Target, a nuclear transport factor 2 family protein from Vibrio: MEISKSTVVARAISDATPSSTESFDVEVIKSIDASWERALNEGARSVVENLLHHDFVWVHNQAEMIQHSKSDFLEFFDTAFLSSVQRSASTRTGTRNQRHVKVLTHSETAVVYGFTDVKRAGGNVTELDTRPLLVFHFMRTYVKSPNGYLLLANHTMLLSESK

Starting nanobody: EVQLVESGGGLVQPGGSLRLSCAASGYTVSNAYNGWYRQAPGKGREFVAAISSLGRTDYADSVKGRFTISRDNSKNTVYLQMNSLRAEDTAVYYCAADPLDLGVVAYWGQGTQVTVSS

Predicted starting complex, target first:
Amino acid sequence: MEISKSTVVARAISDATPSSTESFDVEVIKSIDASWERALNEGARSVVENLLHHDFVWVHNQAEMIQHSKSDFLEFFDTAFLSSVQRSASTRTGTRNQRHVKVLTHSETAVVYGFTDVKRAGGNVTELDTRPLLVFHFMRTYVKSPNGYLLLANHTMLLSESK
Amino acid sequence: EVQLVESGGGLVQPGGSLRLSCAASGYTVSNAYNGWYRQAPGKGREFVAAISSLGRTDYADSVKGRFTISRDNSKNTVYLQMNSLRAEDTAVYYCAADPLDLGVVAYWGQGTQVTVSS
């Protein structure tokens, strides 16, 4: 029944030489994943809508929440990003900066993982920025479609909060 | 569905105290970001206090030492204890939540009026 041995997979991986096509795909996936972080930070609904797989799921460590489906997430997204408090010219915008981003590819699947450093929107732009830094792990799964890669699953874990 | 329902507002004399409550449903307050904001007539909504997903508290300078945010996990409720109230604390107070730590407030309550007047 099961034909494959891990030896075959291991040898294929160790012998593989990255092609320019593979390097291009990795850089494209990293760029797409960065655009996800930016869209969350800026409330860019059209980017999120075009990126999400219709079966999208986000598993959160905190609040005991799992968000199911693209449509439910988009409704939540609209609610979360309509507040004028977060987008006032006198209020500092949130920031999301990735670190140590890695990509695994296999067939029509890509997995992106790493860390995201987050500061919440808030605080007066004329004052010293003392907002705490939130550090997350993330692992995101993308699948190929005719129109490029779609984000299928997001798993995030809040690790720490510091100043 | 996430809902936040505030209570405990009212009329109080300067120097008095009030405790606001925010009953939350649809998420667990014990490991979520919860806060309080306020809006005085003719002004924008401003930050008052927060308790983070990891349990750290933060306060606006104008209320530090007078206000205390807390939560009761068994009741899924967030509180704002307001002591030594002043006329400038007069505002509508809103419960706020960012339960997924997106970096923005995702949910707001409908607000409760606090009036500090002699």

In the starting model, the nanobody's CDR3 lay against an aromatic patch formed by target strand residues W58 and H60 and helix residues F76 and F81, with R120 nearby. CDR1 met target Q62 to E64, and CDR2 met the strand from L158 to E161. All structures and binding outcomes here come from computation, not measurement. Numbering is sequential along each chain, replacements are always in the nanobody, and "the template" means the best design so far.

## Mutant 1: T28S+V104P

T28 in CDR1 hydrogen-bonded to target E64, and V104 in CDR3 rested against A80, F81 and Q86. Predicted binding improved, making this the template. The pose shifted: S28 touched target A63 and E64 and made a backbone hydrogen bond with A63, while P104 only grazed S84 and R92. The closer CDR1 fit may have helped.

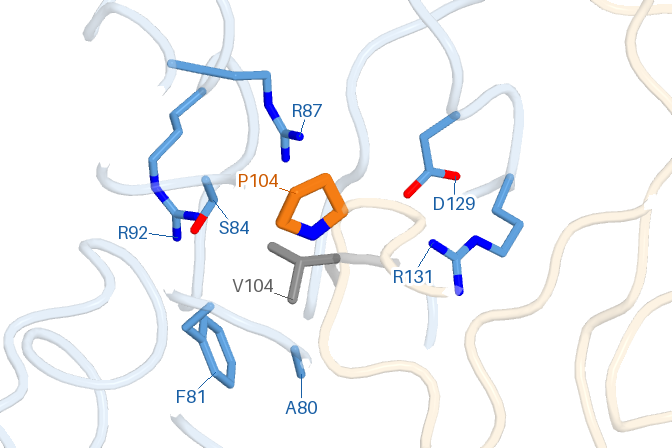
V104P, with the old side chain gray, the new one orange, and target residues including A80, F81, S84 and R92 blue. Here and below, any dashes link polar atoms that lie close in one sampled model; the description keeps to bonds found in a majority of the models.

## Mutant 2: P99G+D101I

In CDR3, P99 skimmed target Q62 and A63, while D101 hydrogen-bonded to Q62 and touched L134. The predicted effect was strongly negative. No reliable pose emerged. Glycine may have loosened the loop, and isoleucine cannot make a side-chain hydrogen bond.

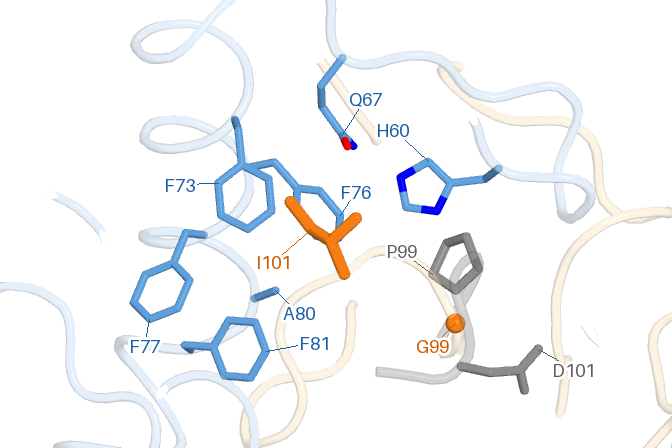
P99G+D101I laid onto the template's pose, with target H60, F76 and F81.

## Mutant 3: L54F+D101N

L54 in CDR2 lay against target L158, S160 and E161, and D101 still met Q62 and L134. The modelled interaction got stronger, and both replacements were kept. In a shifted pose, F54 added target L159, N101 hydrogen-bonded to Q62 and R120 and touched L158, and framework F47 reached G123 and N124. Either the broader ring or the neutral amide could have been responsible.

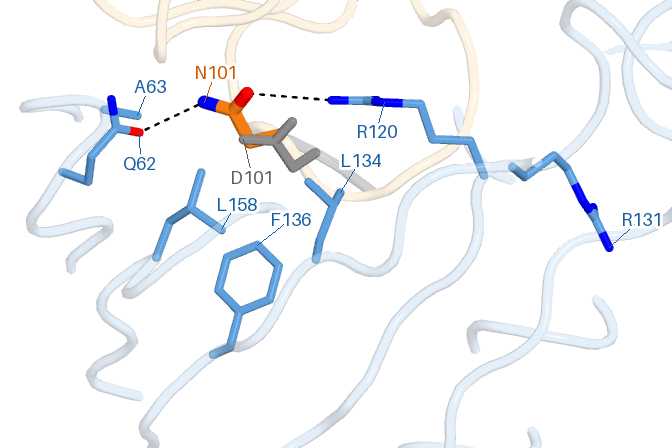
D101N near target Q62, R120, L134 and L158.

## Mutant 4: F54Q+A106Y

F54 covered target L158 to E161, and A106 in CDR3 sat against F76 and A80. Predicted binding was sharply reduced. Q54 merely brushed target E161, while Y106 met A80 and F81 but not F76. Lost strand packing, excess bulk beside the helix, or both were plausible causes.

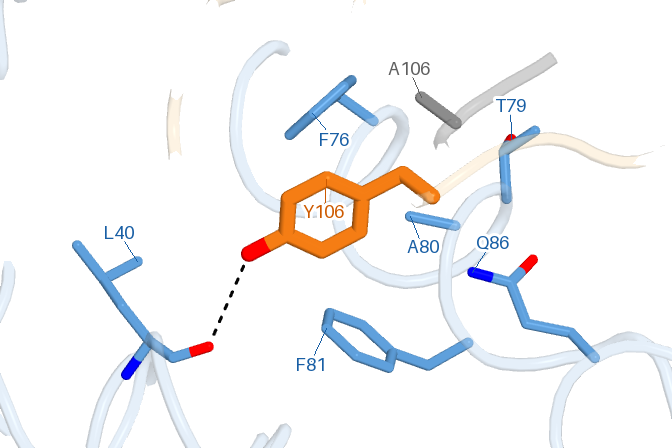
A106Y beside target F76, A80 and F81.

## Mutant 5: D98P+V105I

In CDR3, D98 formed a salt bridge with target R120, and V105 hardly reached A80. The pair was predicted to destabilize the complex severely. The nanobody could not be placed with confidence, perhaps because proline removed the charge pairing and constrained the backbone.

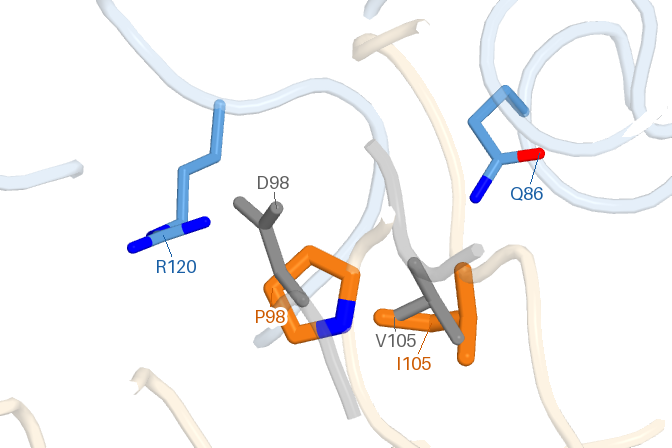
D98P+V105I overlaid on the template's pose, with target Q86 and R120.

## Mutant 6: L100A+G103S

L100 contacted target H60, M65 and F76, and the backbone of G103 hydrogen-bonded to R120. The modelled interaction weakened. A100 kept target H60 and made a backbone bond to Q62, while S103 touched R120 and bonded to the A121 backbone. These polar contacts apparently did not make up for leucine's hydrophobic reach.

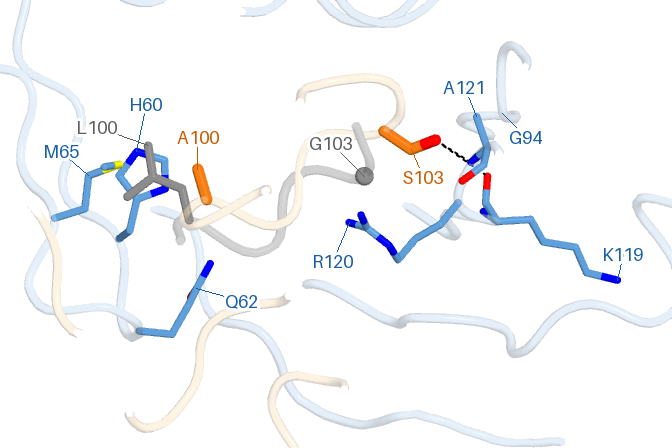
L100A+G103S with target H60, Q62, M65, R120 and A121.

## Mutant 7: Y27Q+N31Y

In CDR1, Y27 grazed target M65, while N31 touched A63 and made a backbone hydrogen bond to Q62. Predicted binding was reduced. Q27 stayed marginal, and Y31 leaned on target Q62 without that bond, which may have outweighed a new contact between nanobody Y107 and target T79.

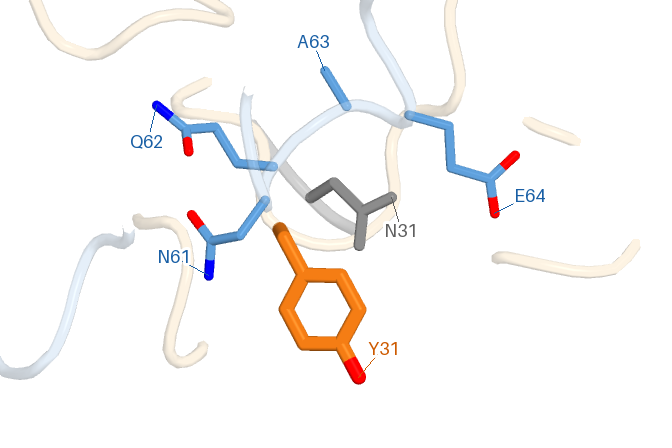
N31Y beside target N61 to E64.

## Mutant 8: Y59R+D98T

The backbone of Y59 in CDR2 bonded to target N124, and D98 paired with R120. The modelled interaction became much weaker, with no dependable pose. Threonine, like proline, cannot form the salt bridge, suggesting that the charge mattered, although D98 was never replaced alone.

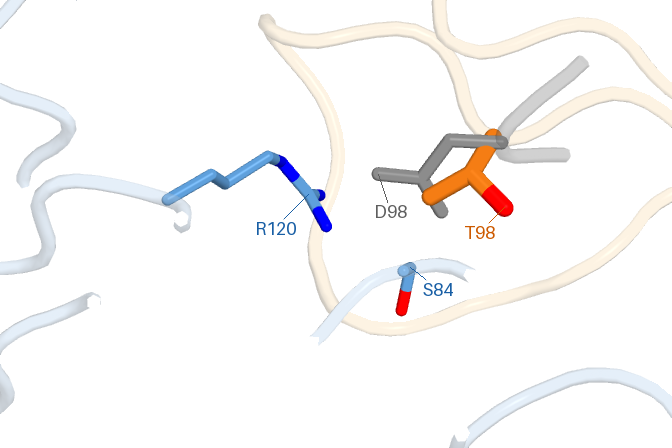
D98T with target S84 and R120.

## Mutant 9: Y33I+L102A

Y33 in CDR1 rested on target R120. L102 nestled among target W58, H60, F76 and F81, its backbone bonded to R96. Predicted binding fell steeply. No trustworthy pose remained, but alanine probably left the aromatic pocket underfilled, and losing the tyrosine ring may have added to the cost.

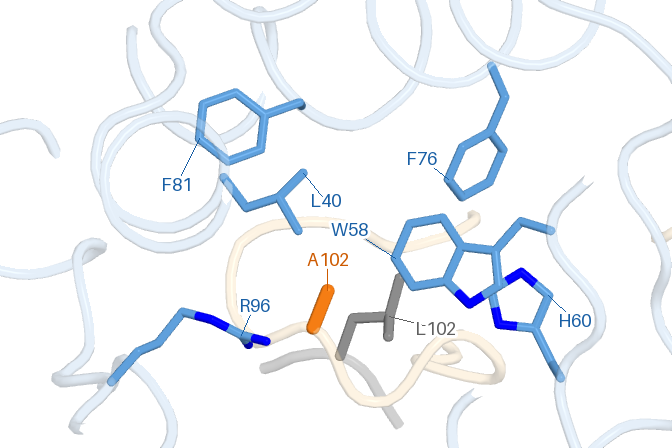
L102A among target W58, H60, F76 and F81.

## Mutant 10: G103R+Y107S

G103 bonded through its backbone to target R120, and Y107 in CDR3 lay against F76. The predicted effect was large and negative, leaving the pose uncertain. Arginine may have been crowded or repelled near target R120, while serine offered little surface to F76.

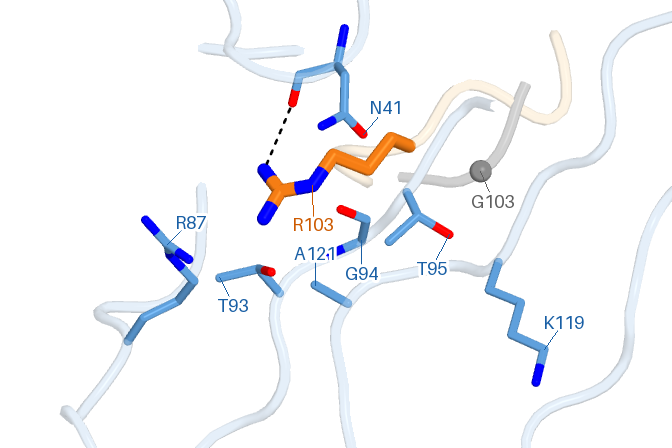
G103R near target G94, K119 and A121.

## Mutant 11: Y27L+Y59A

Y27 lightly touched target M65, and Y59 made its backbone bond to N124. This mutant was predicted to destabilize the complex. Neither new residue held a steady contact, and nanobody F47 lost target G123 and N124. The tyrosines may have supported the edges of the interface.

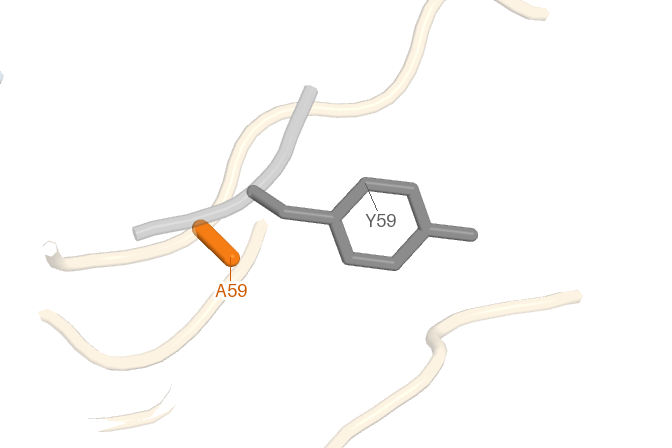
Y59A, with no target residue close enough to draw.

## Mutant 12: S52Y+A106S

S52 in CDR2 hydrogen-bonded to target E161, and A106 touched F76 and A80. Predicted binding was greatly reduced. Y52 reached target R120, P132 and E161, and S106 kept both helix contacts. Nanobody S53 and F54 gained backbone bonds to target E161, while R56 and Y59 lost their contacts with E161 and N124. This mixed exchange does not readily explain so large a drop.

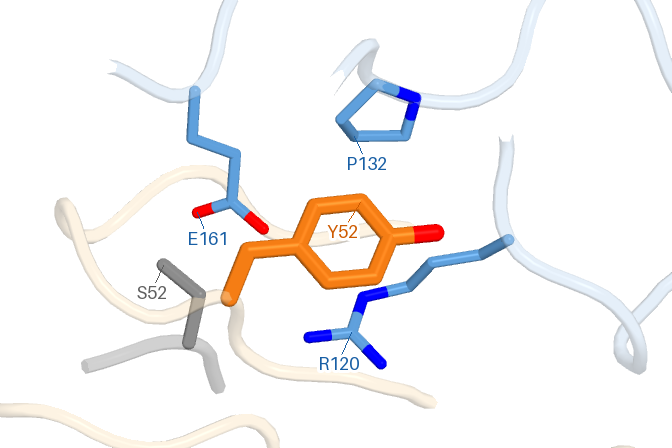
S52Y with target R120, P132 and E161.

## Mutant 13: F54S+G103I

F54 spanned target L158 to E161, and G103 bonded to R120. The modelled interaction got far weaker, and no convincing pose was found. Serine probably gave up the strand packing, while branched isoleucine may not have fitted where glycine did.

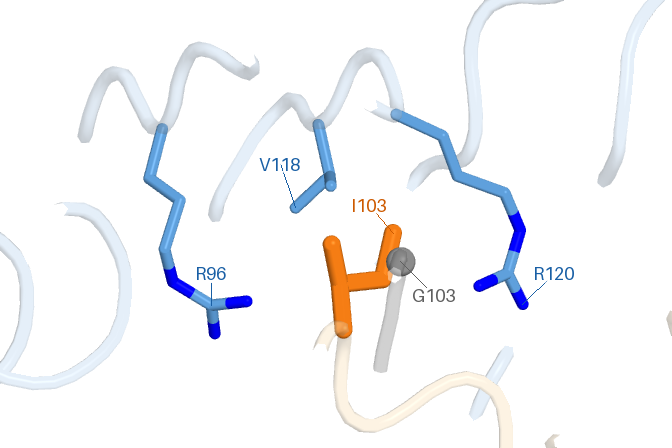
G103I near target R96, V118 and R120.

## Mutant 14: D58K+L100Y

D58 in CDR2 just reached target N124, and L100 sat on H60, M65 and F76. A strongly negative effect was predicted. The pose moved, K58 bonded to the target T130 backbone, Y100 traded H60 for A63, and nanobody F47 lost its loop contacts. The charge reversal or the larger ring may have displaced the nanobody.

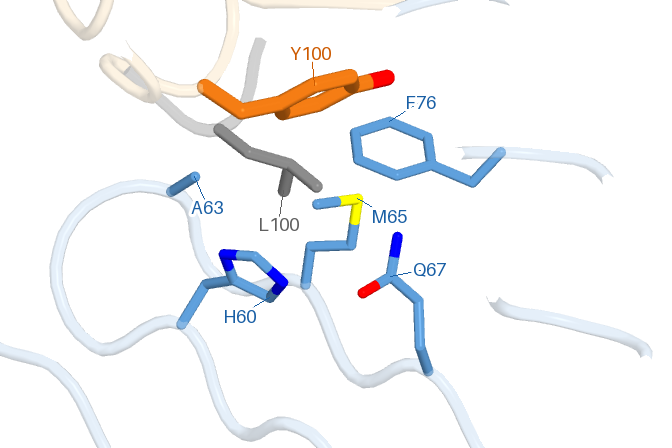
L100Y with target H60, A63, M65 and F76.

## Mutant 15: L102F+P104V

L102 occupied the pocket of target W58, H60, F76 and F81, and P104 now touched A80 and F81. Predicted binding improved greatly, and this became the template. F102 gave up target H60 but added L40 and F73, keeping its other contacts, including the R96 backbone bond. V104 touched the same residues as proline. Nanobody G103 switched its backbone bond to target A121, and D58 bonded to N124. Fuller pocket filling is a likely reason, though restoring valine may also have relaxed the loop.

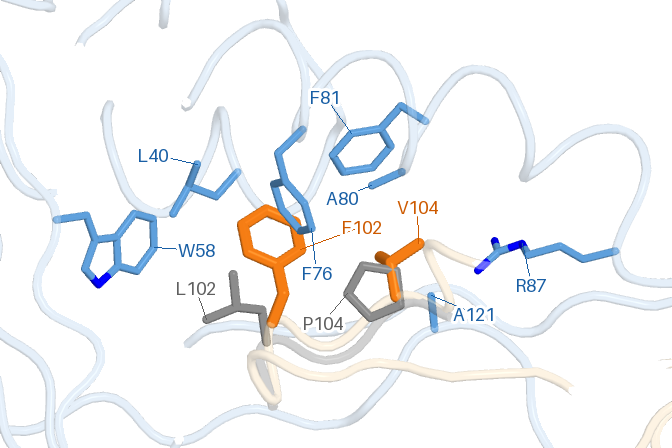
L102F+P104V among target L40, W58, F76, A80 and F81.

## What the predictions favor

The best design was mutant 15, carrying T28S+L54F+D101N+L102F, with predicted binding far better than at the start: EVQLVESGGGLVQPGGSLRLSCAASGYSVSNAYNGWYRQAPGKGREFVAAISSFGRTDYADSVKGRFTISRDNSKNTVYLQMNSLRAEDTAVYYCAADPLNFGVVAYWGQGTQVTVSS

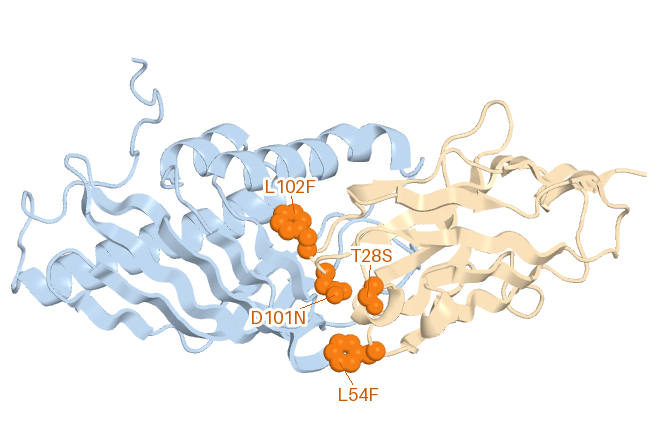
The final complex, with the target pale blue, the nanobody pale orange and side chains that differ from the start as orange spheres.

Because replacements came in pairs, preferences at single positions remain inferences. The predictions favor a hydrophobic CDR3 core: phenylalanine at 102 in the aromatic pocket, leucine at 100, and V104, A106 and Y107 along the target helix. Around target R120 they favor an acid at nanobody position 98, an amide at 101 and an aromatic ring at 33. In CDR2 they favor a ring at 54 over the target strand, a small hydrogen-bonding residue at 52 for target E161, and D58 and Y59 beside target N124.

They argue against shrinking the side chains at 100 or 102, putting polar residues at 54, removing the charge at 98, or adding bulk at 31, 52, 100, 103 or 106.